# Side-chain edits in a nanobody against a Methylobacterium DUF6894 protein

The surface that this nanobody covered on its target, a DUF6894 domain-containing protein from Methylobacterium, was mostly helical, with a loop alongside. It presented a mixture of aromatic, aliphatic and charged side chains. All structures and outcomes described here were computed, and none was measured in an experiment.

Target sequence, possibly one domain of the protein: MTVPRDSRSRYRFHCTDGHVAIIDPKGLALADPTQVRFHAVEVALHAMERVGAGLDWSDWIVDVHDAQGRRVLLLAFREIMPLARAA

Starting nanobody: EVQLVESGGGLVQPGGSLRLSCAASGFTISSHSMAWYRQAPGKGRELVAGIFRNGETTYADSVKGRFTISRDNAKNTLYLQMNSLRPEDTAVYYCAATVWLPRYLFELTRYWGQGTLVTVSS

Backbone model:
Amino acid sequence: MTVPRDSRSRYRFHCTDGHVAIIDPKGLALADPTQVRFHAVEVALHAMERVGAGLDWSDWIVDVHDAQGRRVLLLAFREIMPLARAA
Amino acid sequence: EVQLVESGGGLVQPGGSLRLSCAASGFTISSHSMAWYRQAPGKGRELVAGIFRNGETTYADSVKGRFTISRDNAKNTLYLQMNSLRPEDTAVYYCAATVWLPRYLFELTRYWGQGTLVTVSS
Repeated sequence: MTVPRDSRSRYRFHCTDGHVAIIDPKGLALADPTQVRFHAVEVALHAMERVGAGLDWSDWIVDVHDAQGRRVLLLAFREIMPLARAA
Repeated sequence: EVQLVESGGGLVQPGGSLRLSCAASGFTISSHSMAWYRQAPGKGRELVAGIFRNGETTYADSVKGRFTISRDNAKNTLYLQMNSLRPEDTAVYYCAATVWLPRYLFELTRYWGQGTLVTVSS
């Protein structure tokens, strides 16, 4: 008996403010909606740290698509908890 | 070398409590997101609780109000306090860390511990 990895689906975690987009070229295979949201938050926090935690991220979202290109989650950066301790 | 070592699993009666620990070495846990996953026999691995580097937490609906994730940055150790345990919580529990490559937005390595068994049975 093996861990059923077949239940996992691949999701892309693109970030955008409507003018600039950061495209997730590979995506990540995840098994359930809690994992999808957890990773979306990880991506947003990492993006802000990498580019600049003090910049205005209020118009940015993580735009999550499944393997069929369907949007399954929109996460607004402004919904993320305060960034005071992120760096 | 990154290592995650879980401990604190065991046999407990329904309604009981356990505290799991995950001692981390080779990296600083406060700089990364950390999580507890579990895997029951014949099931996929599921996220139980996560803590982001900014200290905010998230929980699977099935454990909200009963489980608490926390970390002790001075000891470089992640914890999972499990209260009001149910037979359905029986699983191998894994500590996990997401470590991002600094130059890449989407390149990451996930590290896993070996797991600790929790059995909830009368």

Residues are numbered sequentially along each chain, not by an antibody scheme. Each variant was made from, and compared with, the best design up to that point, called the parent sequence.

## p.Tyr104Ser

The binder's Tyr104, in CDR3, only grazed target His46 and Arg50. With p.Tyr104Ser, the predicted hold of the binder on the target tightened greatly, and the edit was carried forward.

Ser104 made a backbone hydrogen bond to target His46, while binder Leu105 stopped packing against that histidine. Shedding a bulky, little-used ring probably let the main chain settle where it could form the bond.

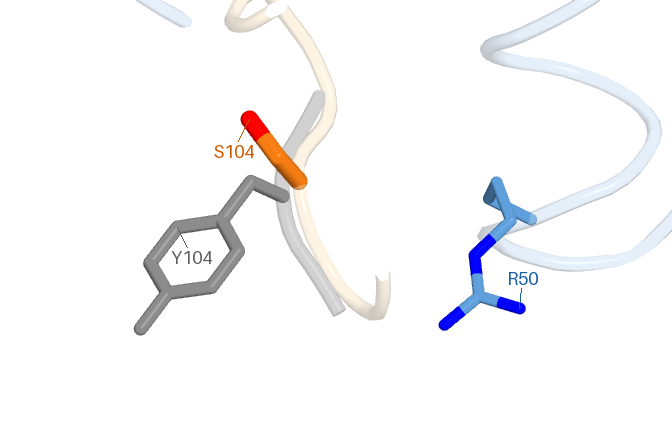
The p.Tyr104Ser edit near target Arg50, with the old side chain in gray, the new one in orange and the target in blue. Here and below, any dashes link polar atoms that lie close in one sampled model; some don't hold up in repeat predictions, and the text doesn't count them.

## p.Arg53Asn + p.Glu56Ile

In CDR2, Arg53 lay against target Leu45 and formed a salt bridge with target Glu49, while Glu56 rested on target Leu83. Predicted binding went up with p.Arg53Asn + p.Glu56Ile, and both edits joined the parent sequence.

Asn53 hydrogen-bonded to target Glu49, Ile56 stayed on target Leu83, and binder Phe106 gained contact with target Val43. A nonpolar side chain may suit that leucine better than a carboxylate does, although neither edit could be credited alone.

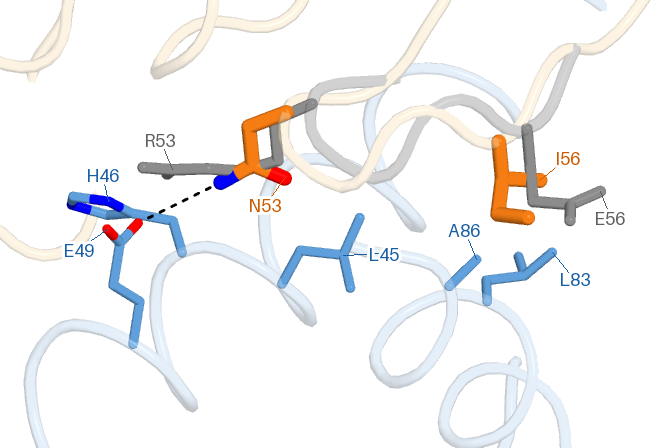
The p.Arg53Asn + p.Glu56Ile edits with target Leu45, His46, Glu49, Leu83 and Ala86.

## p.Phe52Trp + p.Arg110Ile

Phe52 of CDR2 sat among target Phe38, Val41, Glu42 and Leu45, and Arg110 of CDR3 paired its charge with the same Glu42. In silico, this variant's affinity declined steeply relative to the parent sequence, and it was dropped.

The binder could not be placed reliably on the target, so there were no new contacts to read. The larger ring may have crowded the helix, the missing positive charge may have mattered, or both.

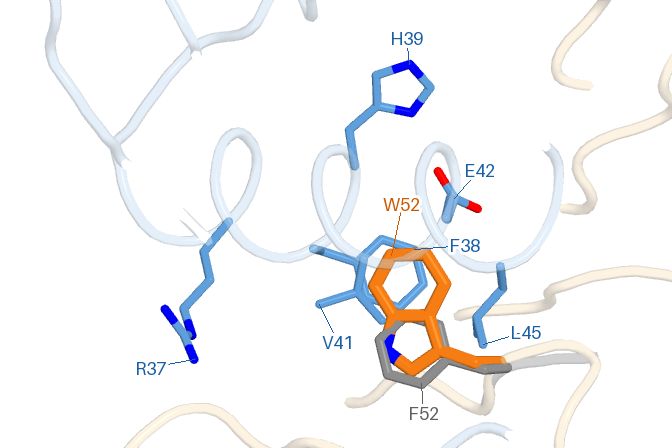
The p.Phe52Trp edit, superimposed on the parent's pose, with target Phe38, Val41, Glu42 and Leu45 among the residues drawn.

## p.Phe52Tyr + p.Phe106Arg

This variant added a hydroxyl to binder Phe52, on the target helix, and replaced binder Phe106, which covered target Ile22, Ile23, Asp24, Pro25 and Val43. The pair was expected to weaken binding severely and was not kept.

Tyr52 retained the old ring's partners, but Arg106 packed only against target Pro25, and binder Trp100 lost contact with target Glu42. This suggested that a charged chain was a poor substitute for the ring at position 106, though a cost from the tyrosine could not be excluded.

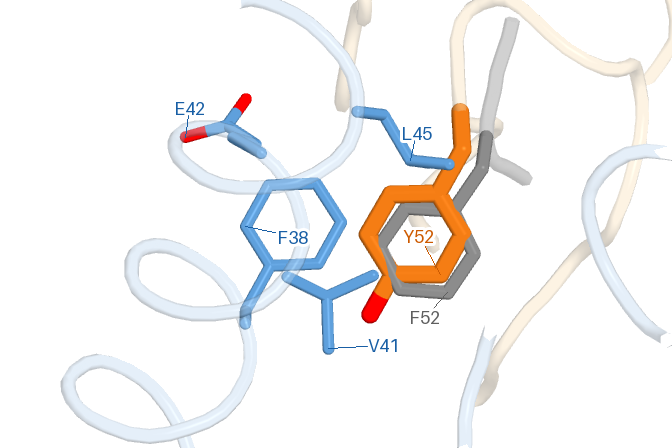
The p.Phe52Tyr edit with target Phe38, Val41, Glu42 and Leu45.

## p.Ser33Tyr

Ser33, in CDR1, nestled against target Glu42 and hydrogen-bonded to it. With p.Ser33Tyr, the binder's modelled grip loosened drastically, so serine stayed.

No trustworthy arrangement of the complex emerged. Tyrosine also has a hydroxyl, but carries it at the far end of a rigid ring, for which there was probably no room so near the helix.

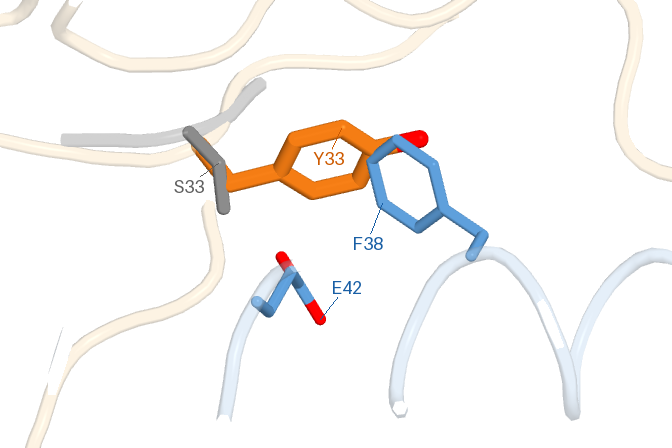
The p.Ser33Tyr edit, superimposed on the parent's pose, with target Phe38 and Glu42.

## p.Leu105Gln + p.Arg110His

Binder Leu105 touched target Ile22, Arg50 and Val51, while binder Arg110 supplied the salt bridge to target Glu42. Computed binding went down with p.Leu105Gln + p.Arg110His, and the parent sequence stood.

Gln105 met target Ile22 and Ala47 and hydrogen-bonded to the backbone of target Val43. His110 lay against target Leu28, without the salt bridge. Binder Glu107 also lost its salt bridge to target Lys26, and the framework gave up contacts with target Thr34 and Gln35. The lost charge pairs plausibly outweighed the gains, but each edit's share was unresolved.

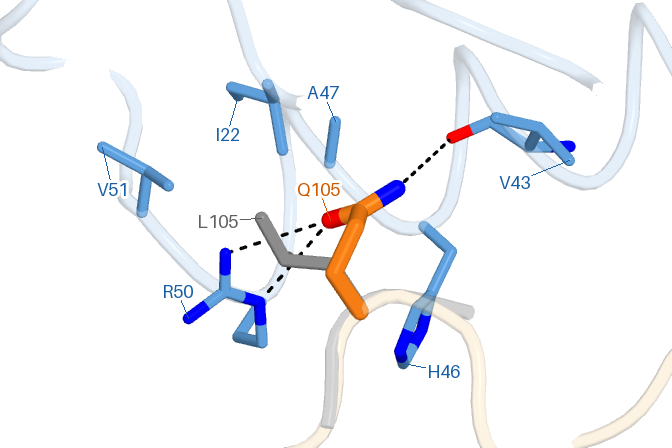
The p.Leu105Gln edit with target Ile22, Val43, His46, Ala47, Arg50 and Val51.

## p.Ile51Ala + p.Ser104Asn

Ile51 of CDR2 scarcely reached target Phe38, and binder Ser104 made its backbone hydrogen bond to target His46. In silico, the variant's affinity was on par with the parent sequence, which was retained.

Ala51 had no lasting contact with the target, and Asn104 preserved the hydrogen bond. Because that bond involved the backbone, either modest polar side chain could apparently support it.

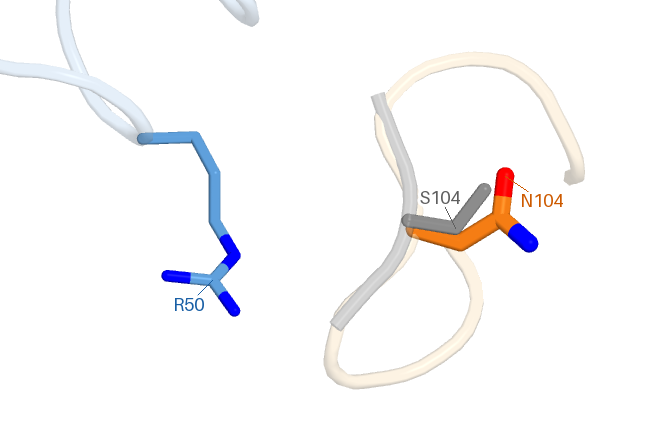
The p.Ser104Asn edit near target Arg50.

## p.Ile56Leu

The binder's Ile56 leaned on target Leu83. Exchanging it for its isomer, p.Ile56Leu, was expected to leave binding about as it was, and isoleucine remained.

Leu56 packed against target Ile80 instead. With aliphatic partners available at both spots, the exact branching of the side chain seemed to matter little.

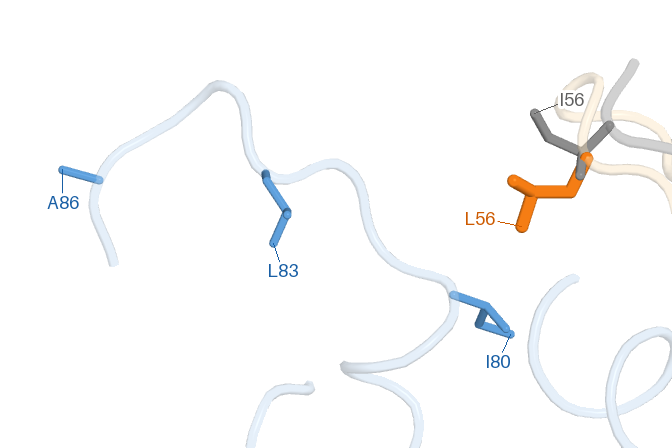
The p.Ile56Leu edit with target Ile80, Leu83 and Ala86.

## p.Trp100Ser + p.Leu105Thr

Trp100 of CDR3 spanned target His39, Glu42, Val43 and His46, and binder Leu105 contacted target Ile22, Arg50 and Val51. With p.Trp100Ser + p.Leu105Thr, the predicted hold on the target loosened sharply, and both edits were discarded.

Ser100 merely brushed target His46. Thr105 touched target Arg50 and made a backbone hydrogen bond to His46, while binder Ser104 lost its own. Other CDR3 residues picked up contacts, but these apparently could not replace the nonpolar surface removed by the two edits together.

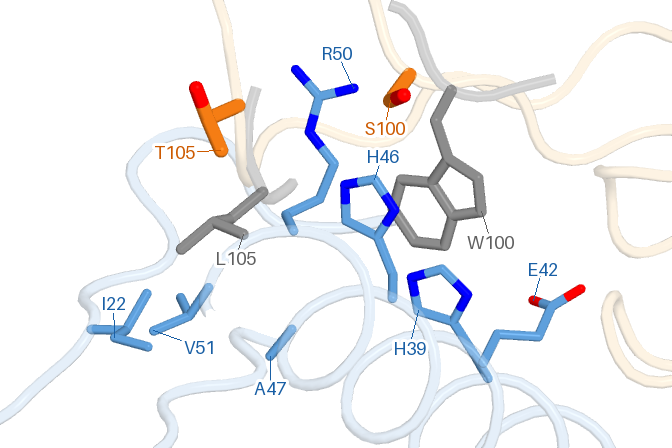
The p.Trp100Ser + p.Leu105Thr edits with target Ile22, His39, Glu42, His46, Ala47, Arg50 and Val51.

## p.Trp100Asn

Here binder Trp100, which lay along the target helix from His39 to His46, was changed alone. Predicted binding went far down with p.Trp100Asn, so tryptophan was kept.

Asn100 touched and hydrogen-bonded to target His46 but reached none of the ring's other partners. A broad indole can cover successive helical turns, and a new hydrogen bond was probably poor compensation for that coverage.

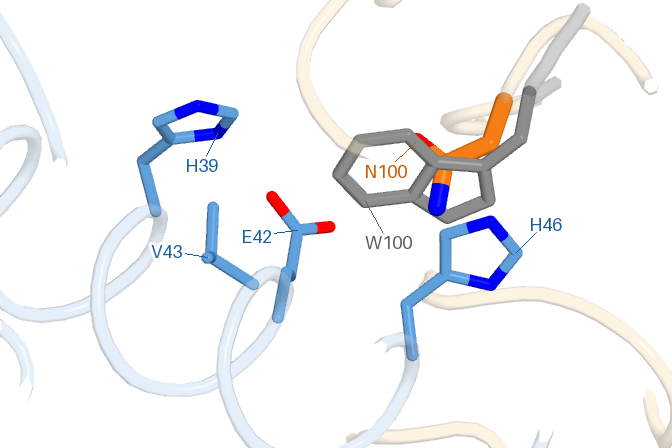
The p.Trp100Asn edit with target His39, Glu42, Val43 and His46.

## p.Thr58Ile

Thr58, in CDR2, rested against target Phe38. In silico, the p.Thr58Ile variant's affinity improved over the parent sequence, and the edit was carried forward.

Ile58 stayed on the same ring, which binder Ser33 now touched too. Framework Leu47 gained a backbone hydrogen bond to target Asp32 and packing against target Gln35. Isoleucine keeps threonine's branched shape while replacing its hydroxyl with hydrocarbon, which likely suited the aromatic surface and seated nearby residues more closely.

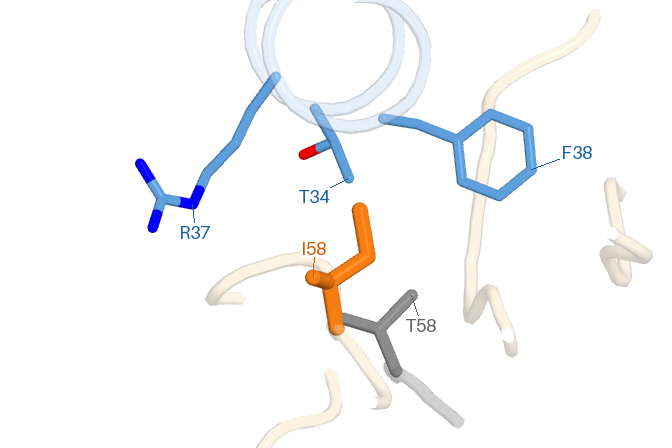
The p.Thr58Ile edit with target Thr34, Arg37 and Phe38.

## p.Pro102Asp

Pro102 of CDR3 had only glancing contact with target Arg50. The p.Pro102Asp edit was expected to leave binding essentially unchanged and was not adopted.

Asp102 formed a backbone hydrogen bond to that arginine, but no salt bridge appeared. Any gain may have been offset by the loss of proline's rigidity or the cost of drawing a charge away from water.

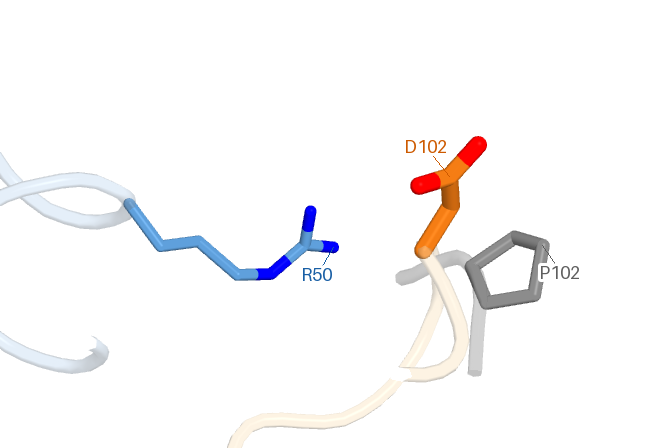
The p.Pro102Asp edit near target Arg50.

## p.Ser33Gly + p.Ala35Pro

In CDR1, Ser33 and Ala35 both touched target Phe38, and the serine also hydrogen-bonded to target Glu42. With p.Ser33Gly + p.Ala35Pro, the binder's computed hold loosened, and neither edit was kept.

Gly33 lost the glutamate and hardly met target Phe38, whereas Pro35 still packed against that ring. Binder Ile58 gained contact with target Arg37. The missing hydroxyl was a plausible cause, but proline might also have strained the local backbone.

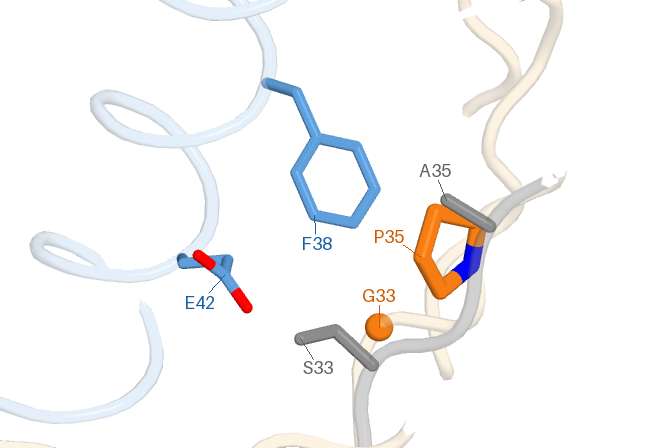
The p.Ser33Gly + p.Ala35Pro edits with target Phe38 and Glu42.

## p.Ile58Pro

The binder's Ile58 lay on target Phe38. Modelled binding went down with p.Ile58Pro, leaving the parent sequence in place.

Pro58 still touched the ring, but binder Ser33 no longer did, and framework Leu47 lost its contacts with target Asp32 and Gln35. These were the very contacts that had arrived with isoleucine. Nonpolar character alone seemed insufficient, perhaps because proline has a shorter reach and restricts the backbone.

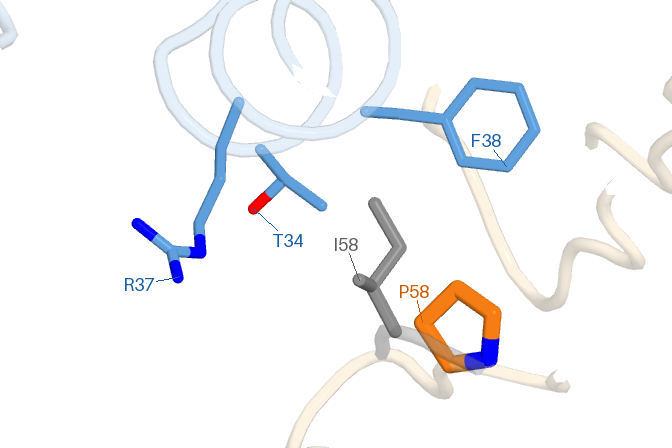
The p.Ile58Pro edit with target Thr34, Arg37 and Phe38.

## p.Ser33Trp

Binder Ser33 fitted against target Phe38 and Glu42, hydrogen-bonding to the latter. In silico, the p.Ser33Trp variant's affinity fell far below that of the parent sequence, and it was set aside.

Trp33 lay farther along the helix, on target Glu42, Leu45 and His46, without the hydrogen bond. Binder Asn54 lost its contacts with target Leu45 and Ile80. As with tyrosine, the ring was probably too large, here apparently disturbing CDR2.

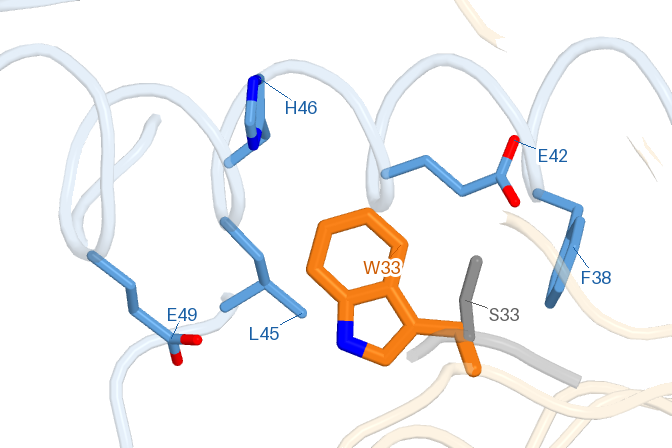
The p.Ser33Trp edit with target Phe38, Glu42, Leu45, His46 and Glu49.

## p.Phe106Ile

Phe106 of CDR3 bridged the target loop, from Ile22 to Pro25, and target Val43 on the helix. The p.Phe106Ile edit was expected to weaken binding, so phenylalanine stayed.

Ile106 reached only target Ile22 and Asp24, and binder Asn54 lost its hydrogen bond to the backbone of target Ile80. Although hydrophobic, isoleucine presumably lacked the flat breadth needed to cover loop and helix together.

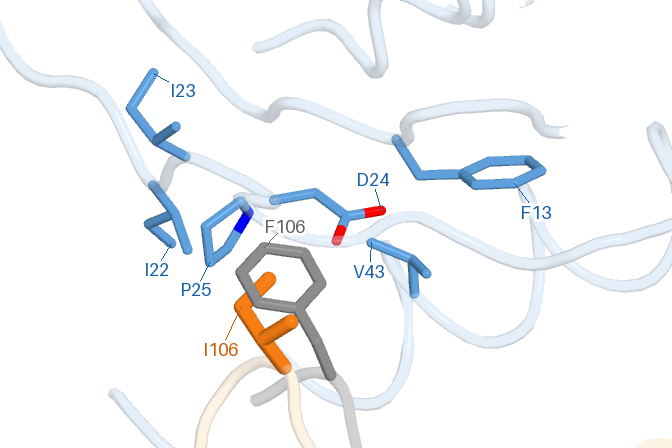
The p.Phe106Ile edit with target Phe13, Ile22, Ile23, Asp24, Pro25 and Val43.

## p.Arg53Asn + p.Glu56Ile + p.Thr58Ile + p.Tyr104Ser

The best design overall combined these four edits. It was predicted to bind far better than the starting nanobody, and its interface was modelled with confidence.

Final sequence: EVQLVESGGGLVQPGGSLRLSCAASGFTISSHSMAWYRQAPGKGRELVAGIFNNGITIYADSVKGRFTISRDNAKNTLYLQMNSLRPEDTAVYYCAATVWLPRSLFELTRYWGQGTLVTVSS

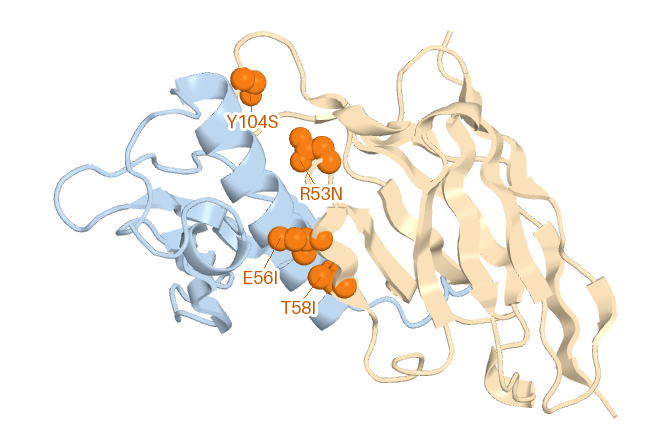
The whole final complex, with the target in pale blue, the binder in pale orange and the side chains that differ from the start as orange spheres.

## What this target wants from a binder

The predictions favored an interface carried by three aromatic binder residues: Phe52 and Trp100 on the target helix between Phe38 and His46, and Phe106 against the neighboring loop. They also favored polar partners for target Glu42, which took hydrogen bonds from binder Ser33 and Thr98 and a salt bridge from binder Arg110. The case for binder Phe52, Leu105 and Arg110 rested on paired edits, and Thr98 was never varied.

Around this core, the predictions preferred isoleucine at binder position 58, against target Phe38, and a small polar residue at 104. Asparagine at 53 was favored together with an aliphatic residue at 56, while positions 51 and 102 appeared tolerant.

The binder changes to avoid, by the same predictions, were bulky rings at 33 or 104, proline at 58, and giving up the rings at 100 or 106.